# Antibody Fv substitutions against a Xanthocytophaga periplasmic protein

The target is a Xanthocytophaga protein annotated as P pilus assembly/Cpx signaling pathway, periplasmic inhibitor/zinc-resistance associated protein.

Target sequence: MKKVILNILMGLMVIGVSMAQQRMPRTPEQRAEMQTKRLTKEITLTADQQTQVKNILLSRAIKVDSLRADQTMDKSQRMQQLKAIKDEGDVSIQKVLSPEQYKKYLDLQEEQMDKVQQRRQSRQ

Starting Fv, numbered sequentially along each chain: VH: QVQLQQSGTELKKPGASVKISCKATGYTFTRRFMEWIKQRPGHGLEWIGEILPFTGSTNYNENFKGKATFTANTSSNTVYMQLSSLTSEDSAVYYCARGSLLRSFYYWGQGTLVTVSA VL: DIVMTQSQKFMSTSVGDRVSVTCKASQNIENYLAWYQEKPGQSPKTLIYSATNRNSGVPDRFTGSASGTDFTLTITNVQSEDLAEYFCQQLYSGPYTFGGGTKLEIK

Predicted structure:
Amino acid sequence: MKKVILNILMGLMVIGVSMAQQRMPRTPEQRAEMQTKRLTKEITLTADQQTQVKNILLSRAIKVDSLRADQTMDKSQRMQQLKAIKDEGDVSIQKVLSPEQYKKYLDLQEEQMDKVQQRRQSRQ
Amino acid sequence: QVQLQQSGTELKKPGASVKISCKATGYTFTRRFMEWIKQRPGHGLEWIGEILPFTGSTNYNENFKGKATFTANTSSNTVYMQLSSLTSEDSAVYYCARGSLLRSFYYWGQGTLVTVSA
Amino acid sequence: DIVMTQSQKFMSTSVGDRVSVTCKASQNIENYLAWYQEKPGQSPKTLIYSATNRNSGVPDRFTGSASGTDFTLTITNVQSEDLAEYFCQQLYSGPYTFGGGTKLEIK
Repeated sequence: MKKVILNILMGLMVIGVSMAQQRMPRTPEQRAEMQTKRLTKEITLTADQQTQVKNILLSRAIKVDSLRADQTMDKSQRMQQLKAIKDEGDVSIQKVLSPEQYKKYLDLQEEQMDKVQQRRQSRQ
Repeated sequence: QVQLQQSGTELKKPGASVKISCKATGYTFTRRFMEWIKQRPGHGLEWIGEILPFTGSTNYNENFKGKATFTANTSSNTVYMQLSSLTSEDSAVYYCARGSLLRSFYYWGQGTLVTVSA
Repeated sequence: DIVMTQSQKFMSTSVGDRVSVTCKASQNIENYLAWYQEKPGQSPKTLIYSATNRNSGVPDRFTGSASGTDFTLTITNVQSEDLAEYFCQQLYSGPYTFGGGTKLEIK
């Protein structure tokens, strides 16, 4: 996993926005729904867990969008705030998931980080 | 590359305690569970438990509750296992390992031999 | 606790042979099973994850398979460096239990 936590958050949040195929930007609600469906498939969420996880991811997506719109922050401040938003969301998700589900959740995060890290290394 | 470096051999008397370290490199230390495994000749391998350095969350095999205690130091990327009230049955090789439940495998440290004798 | 049974504790074979190491779970564990190789003087190394997938760098002569609760590690074209002990581990539910191991000797 990349020591630069910032790229995990940016990788997960940016995938649907900056790709070569031009698409309408997804809303925070649509992003939370997409991420919840992925987690339901990958780690087998119950109906109650899906509702709670979706609400946590929606809150995160709204905070990320607000942070990206804030032109008064420098890059370092923005990255520190993105890390805080991710950490808070991950703590909240831990309270919803079983221990085994949470381990799988963290495994999925690491796989995403590895993909981002491999792209950066291939550009060197 | 994931690398787990454990502390060296320990020689202890019954009733003492021991603290084994495991230093991790090659992954995001705080965001992965670190596993502990006991290997005693003739008794196979036993999962002791795990710690998540990010939150300090721990899970222990019931057989090791009260025996093993996990801690982590995130500034040094190191986890620790303390074994208390040592007996000869605690003589074993102890491994740390980084696990992945989604992919169902471990990366293993080199092991730490603990010998308890009078 | 889920019991993992490796009924053969010791196996002997020759270079070039095919050998199968078996592991049985006491309940359904889906594909949450790993195979490890422990060579003399070395720590365990992951061979197979998720019951059937070779780990990076593992030769294709190592194959994992599953049928219900029966899991098999097959080694074809056995080489002298395959002298090791082979363990299974379930990763379905904690405590994450291991099989008792199978020592493979090469004649």

All structures and binding effects described here are computed, and none is measured.

## Asparagine in place of VH Arg32 and isoleucine in place of VH Leu102

The starting Fv is the first template. VH Arg32 (CDR-H1) forms salt bridges with target Asp107 and Glu110. VH Leu102 (CDR-H3) packs against target Asp107 and Leu108 and hydrogen-bonds to Asp107 through its backbone. Predicted binding is weaker for the mutant, which has no reliable pose. Lost charge pairing or isoleucine's branching near the backbone could be responsible.

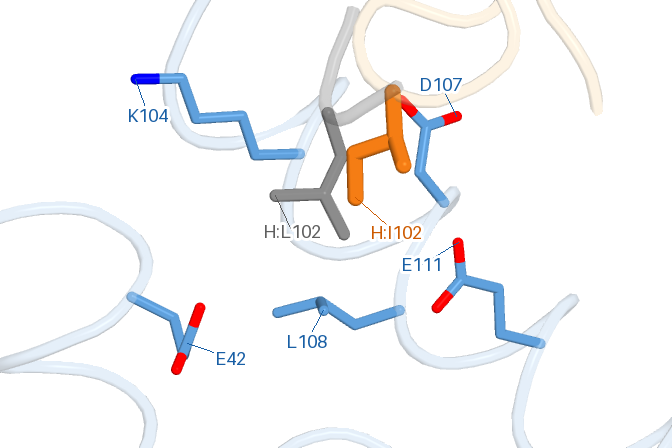
Isoleucine in place of VH Leu102 near target Asp107 and Leu108, with the old side chain gray, the new one orange and target residues blue. Only one of the repeated predictions is pictured each time, with dashes for its possible hydrogen bonds; the text counts only contacts that most of the models share.

## Tyrosine in place of VH Phe33

VH Phe33 (CDR-H1) rests against target Lys103. With tyrosine, computed binding goes up, and this mutant becomes the template. The ring keeps Lys103 and also reaches target Leu106. The hydroxyl forms no evident hydrogen bond, so the gain probably reflects broader packing.

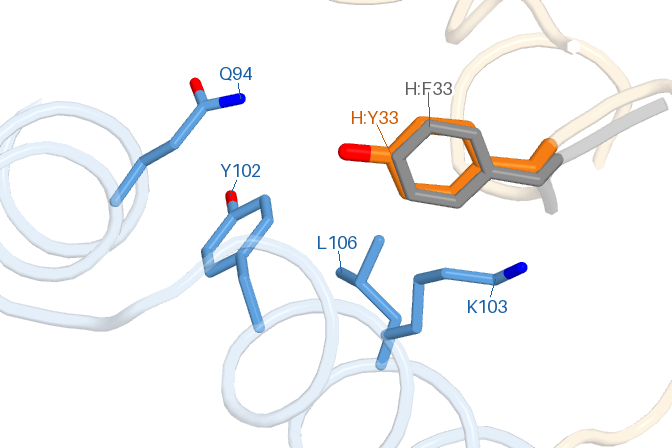
Tyrosine in place of VH Phe33, with target Lys103 and Leu106.

## Aspartate in place of VH Thr55 and phenylalanine in place of VL Tyr96

VH Thr55 (CDR-H2) packs against target Gln94, and VL Tyr96 (CDR-L3) hydrogen-bonds to target Glu100. Computed binding goes down sharply, and the mutant cannot be placed with confidence. Phenylalanine lacks the hydrogen-bonding hydroxyl, while aspartate adds negative charge near an acidic helix; either may matter.

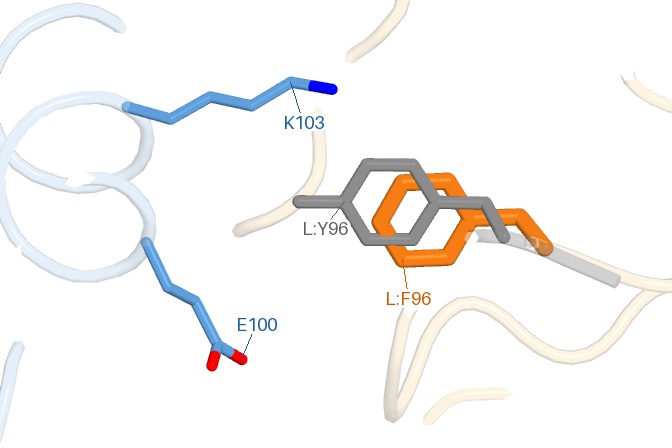
Phenylalanine in place of VL Tyr96, with target Glu100 and Lys103.

## Tyrosine in place of VH Arg31

VH Arg31 (CDR-H1) forms salt bridges with target Asp87 and Asp90, but also lies near the positive target Lys86. The substitution makes predicted binding weaker. Tyrosine hydrogen-bonds to Asp87, and VH Leu102 gains contact with target Lys104. Pairing with the aspartates seems worth more than relief from the nearby like charge.

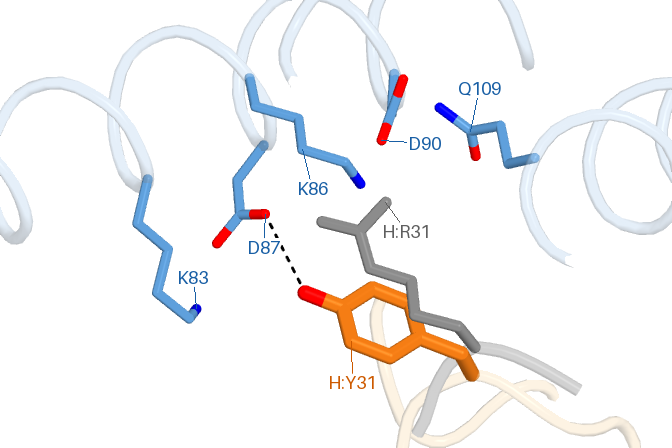
Tyrosine in place of VH Arg31, with target Lys86, Asp87 and Asp90.

## Isoleucine in place of VH Tyr33 and serine in place of VL Tyr96

VH Tyr33 packs against target Lys103 and Leu106, while VL Tyr96 hydrogen-bonds to target Glu100. Predicted binding is much weaker, and no dependable pose emerges. Both replacements are shorter and may fall short of the target, although their effects cannot be separated.

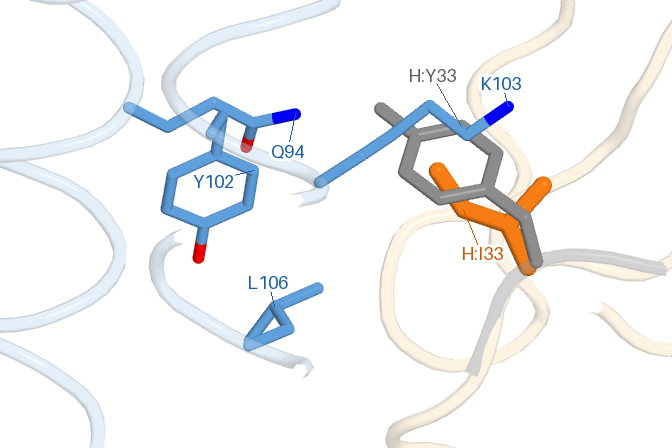
Isoleucine in place of VH Tyr33, overlaid on the template's pose, with target Lys103 and Leu106.

## Arginine in place of VH Phe54 and glutamate in place of VH Leu101

VH Phe54 (CDR-H2) lies against target Asp87, Asp90 and Val91. VH Leu101 (CDR-H3) packs against target Glu100 and Lys103, and its backbone hydrogen-bonds to Asp107. Computed binding goes down steeply, leaving the pose uncertain. Opposite charges are available to both new residues, but plausibly cannot repay the loss of nonpolar packing.

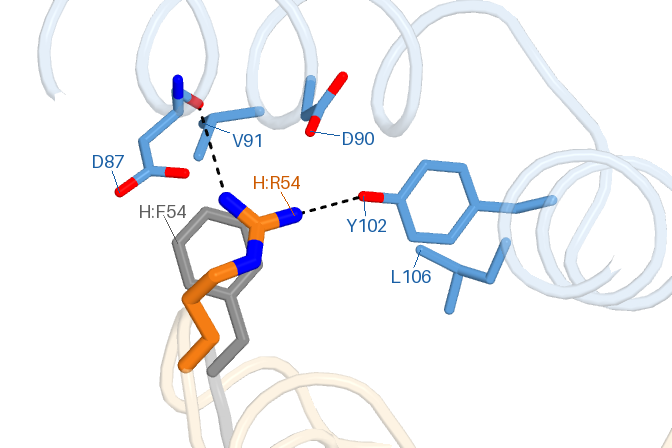
Arginine in place of VH Phe54, with target Asp87, Asp90 and Val91.

## Glycine in place of VH Phe54

This substitution removes the ring covering target Asp87, Asp90 and Val91. The mutant's predicted binding is far weaker, with no well-defined pose. That suggests the ring is an anchor, though glycine may also loosen the loop.

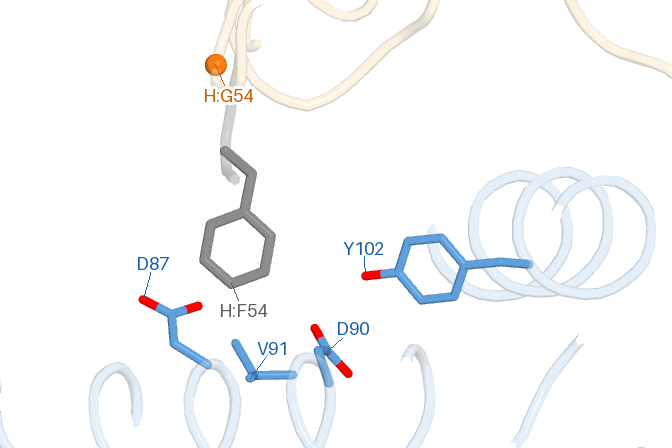
Glycine in place of VH Phe54, with target Asp87, Asp90 and Val91.

## Leucine in place of VH Phe54

Here a smaller hydrophobic side chain replaces the ring on target Asp87, Asp90 and Val91. Computed binding goes down. Leucine holds no consistent contact, and VH Leu52 loses target Leu106. Hydrophobicity alone appears insufficient without the ring's reach and flat face.

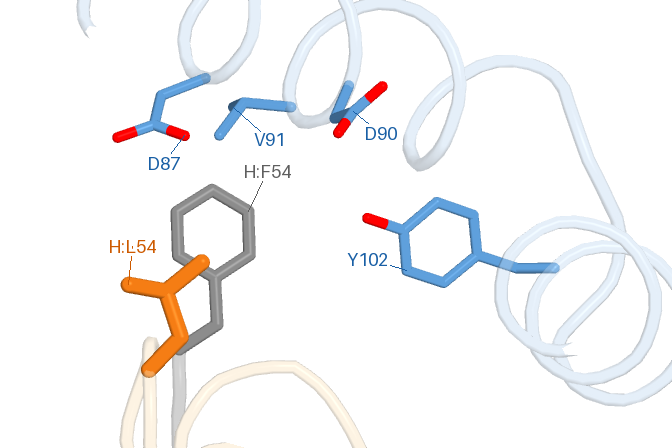
Leucine in place of VH Phe54, with target Asp87, Asp90 and Val91.

## Leucine in place of VH Gly99 and phenylalanine in place of VH Ser100

Both original CDR-H3 residues only graze target Asp107. Predicted binding is much stronger, and the mutant becomes the template. VH Leu99 packs against target Lys103, and VH Phe100 against Asp107 and Glu111.

Neighboring contacts shift: VH Leu101 trades target Lys103 for Asp107 and Leu108, and VH Leu102 gains Glu100. VH Tyr33 loses target Leu106, and VH Glu35 loses its salt bridge to Lys103. Together, the larger side chains probably fill unused space against the helix, outweighing these losses.

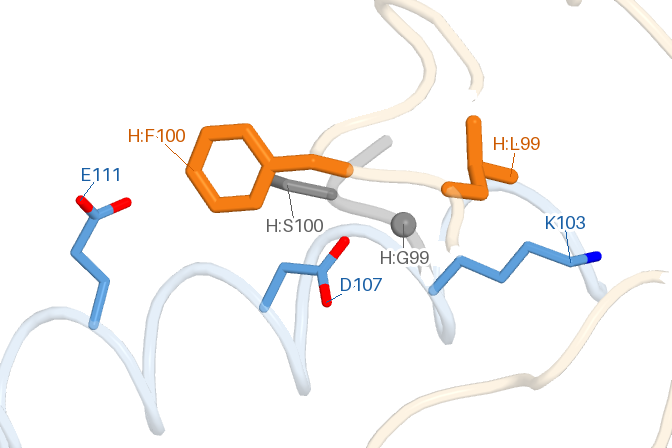
Leucine in place of VH Gly99 and phenylalanine in place of VH Ser100, with target Lys103, Asp107 and Glu111.

## Asparagine in place of VH Arg31 and arginine in place of VL Tyr96

In this template, VH Arg31 pairs with target Asp87, Asp90 and Glu110 and hydrogen-bonds to Gln109. VL Tyr96 packs against and hydrogen-bonds to target Glu100 and Lys103. Computed binding goes down markedly, and no pose is trustworthy. Asparagine cannot form salt bridges, and the new arginine may be repelled by Lys103.

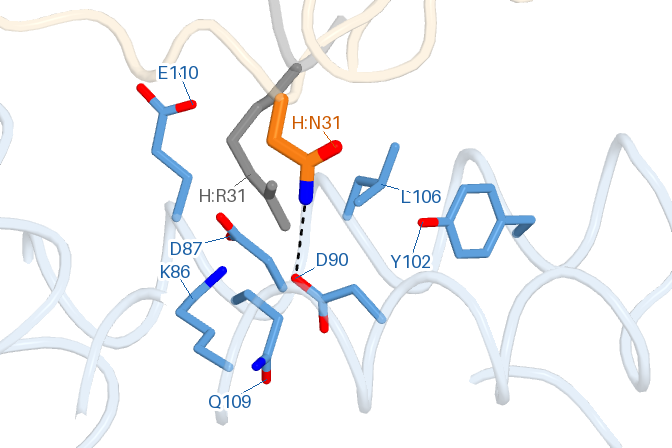
Asparagine in place of VH Arg31, with target Asp87, Asp90, Gln109 and Glu110.

## Threonine in place of VH Phe54 and histidine in place of VL Ser93

VH Phe54 covers target Asp87, Asp90 and Val91, whereas VL Ser93 (CDR-L3) only brushes target Glu100. Predicted binding is far weaker. Threonine makes no lasting contact, and histidine remains marginal. Among other shifts, VH Ser57 loses its hydrogen bond to target Gln94 and VH Leu99 leaves Lys103. The missing ring is the likelier cause, given the single substitutions at that position.

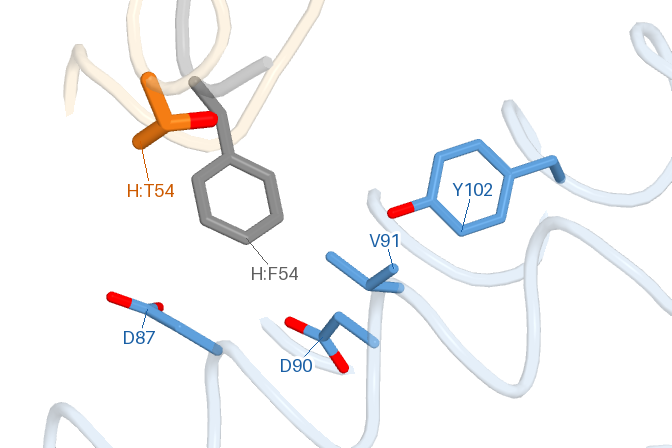
Threonine in place of VH Phe54, with target Asp87, Asp90 and Val91.

## Valine in place of VH Phe54 and isoleucine in place of VH Leu101

VH Phe54 sits on target Asp87, Asp90 and Val91. VH Leu101 packs against target Asp107 and Leu108, with a backbone hydrogen bond to Asp107. Computed binding goes down by a wide margin. Isoleucine keeps that bond and moves to target Lys103 and Lys104, but valine finds no stable contact, and VH Ser57 again loses Gln94. New salt bridges from VH Arg32 and Arg98 to target Glu110 apparently cannot compensate.

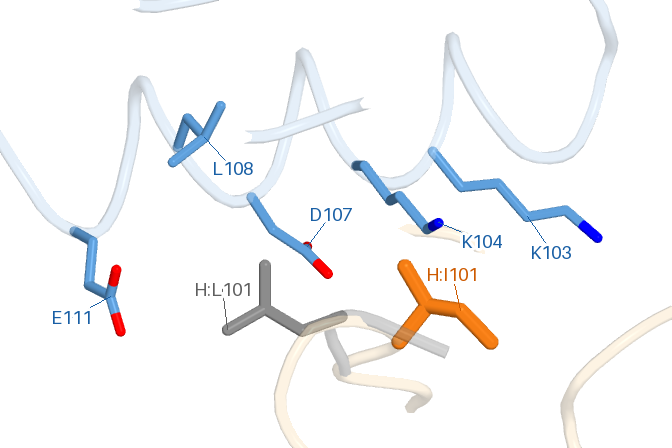
Isoleucine in place of VH Leu101, with target Lys103, Lys104, Asp107 and Leu108.

## Glutamine in place of VH Arg32 and leucine in place of VH Phe54

VH Arg32 now pairs with target Asp107 and Asp114 and packs against Glu110, while VH Phe54 covers target Asp87, Asp90 and Val91. The mutant has weaker predicted binding. Both new side chains merely skim the target. Leucine was unfavorable by itself earlier, so the cost of losing the arginine's salt bridges remains unclear.

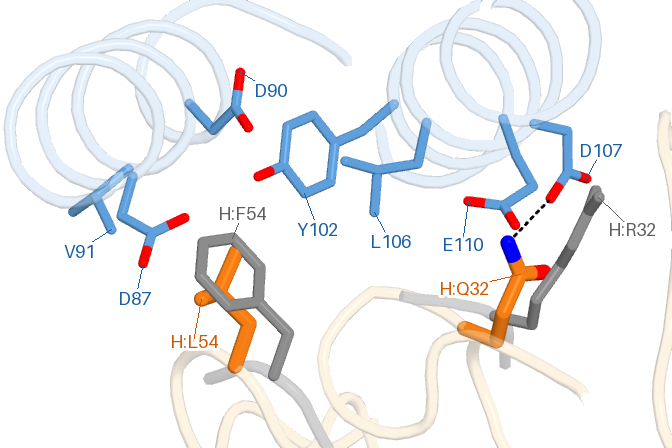
Glutamine in place of VH Arg32 and leucine in place of VH Phe54, with target Asp87, Asp90, Asp107 and Glu110.

## Tyrosine in place of VH Arg31 and aspartate in place of VH Phe100

VH Arg31 pairs with target Asp87, Asp90 and Glu110, and VH Phe100 packs against target Asp107 and Glu111. With both replaced, computed binding goes down. Tyrosine keeps only a hydrogen bond to Asp87, and aspartate has no persistent contact. Lost salt bridges and a carboxylate facing acidic residues probably both contribute.

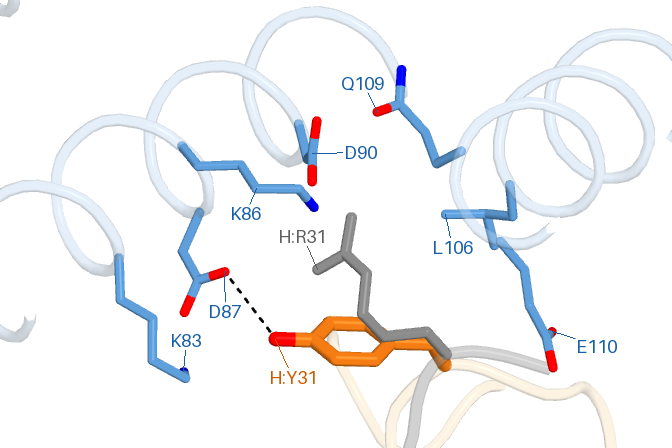
Tyrosine in place of VH Arg31, with target Asp87, Asp90 and Glu110.

## Glutamate in place of VH Arg31 and arginine in place of VL Tyr32

VH Arg31 engages target Asp87, Asp90 and Glu110. VL Tyr32 (CDR-L1) packs against and hydrogen-bonds to target Lys104. Predicted binding is much weaker, and the pose is unresolved. Each substitution would set like charges against each other, making repulsion a likely explanation.

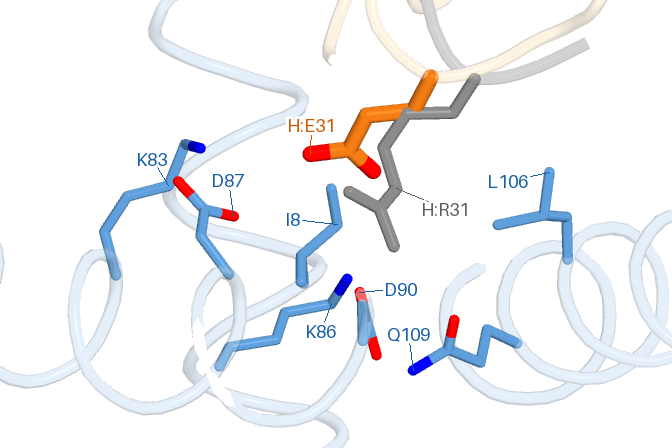
Glutamate in place of VH Arg31, with target Lys86, Asp87 and Asp90.

## Phenylalanine in place of VH Met34 and lysine in place of VH Arg103

Neither VH Met34 (CDR-H1) nor VH Arg103 (CDR-H3) holds a consistent target contact in this template. Computed binding goes up, and the mutant becomes the template. Phenylalanine stays off the target, and lysine only brushes target Glu111. Elsewhere, VH Arg32 and Arg98 gain salt bridges to target Glu110, and VH Leu101 shifts its packing from Asp107 and Leu108 to Glu100. Direct contacts do not explain the gain, which may come from repositioned loops.

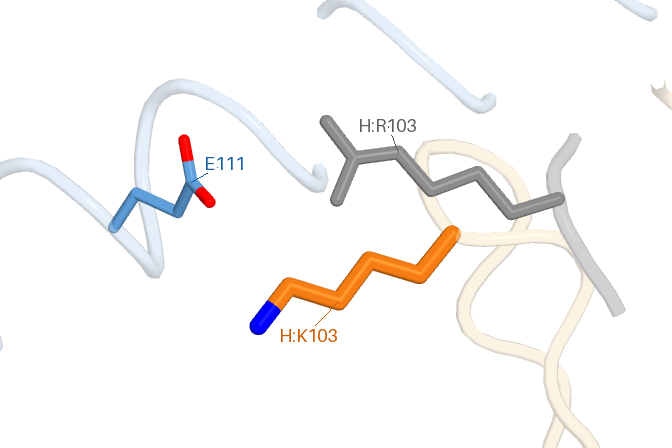
Lysine in place of VH Arg103, with target Glu111.

## Serine in place of VL Gly94

VL Gly94 (CDR-L3) hydrogen-bonds through its backbone to target Glu100. Predicted binding is essentially unchanged, so the template is kept. Serine makes the same bond, which presumably needs no particular side chain.

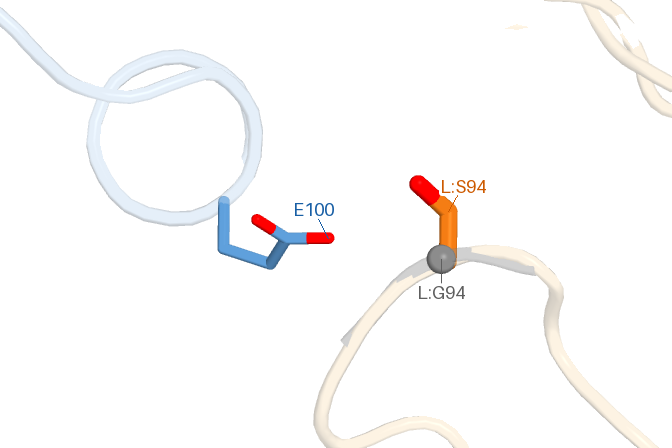
Serine in place of VL Gly94 beside target Glu100, with the template overlaid on the mutant's pose.

## The resulting design and the target's preferences

The best design carries Tyr33, Phe34, Leu99, Phe100 and Lys103, all in VH. Its predicted binding is much stronger than that of the starting Fv, and its interface is modelled with confidence.

Final Fv: VH: QVQLQQSGTELKKPGASVKISCKATGYTFTRRYFEWIKQRPGHGLEWIGEILPFTGSTNYNENFKGKATFTANTSSNTVYMQLSSLTSEDSAVYYCARLFLLKSFYYWGQGTLVTVSA VL: DIVMTQSQKFMSTSVGDRVSVTCKASQNIENYLAWYQEKPGQSPKTLIYSATNRNSGVPDRFTGSASGTDFTLTITNVQSEDLAEYFCQQLYSGPYTFGGGTKLEIK

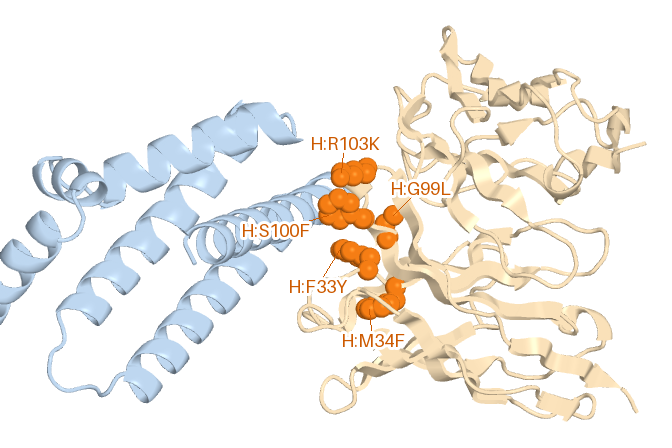
The final complex, with the target pale blue, the binder pale orange and side chains that differ from the start as orange spheres.

The predictions favor a binder that matches the charges on this helical surface and covers it with large side chains. Arginines at VH 31, 32 and 98 meet target Asp87, Asp90, Asp107 and Glu110, while VH Glu50 pairs with target Lys103. Phenylalanine is preferred at VH 54, over target Asp87, Asp90 and Val91, and tyrosine at VH 33, against Lys103. Bulky nonpolar residues at VH 99 to 102 cover the helix from target Glu100 to Glu111, with backbone hydrogen bonds to Asp107. VL Tyr32 and Tyr96 supply hydrogen bonds to target Lys104, Glu100 and Lys103, though both were changed only alongside other residues.

The predictions argue against shrinking VH Phe54 or removing the charge at VH Arg31. Less directly, they disfavor acidic residues facing the target's carboxylates and arginines facing its lysines.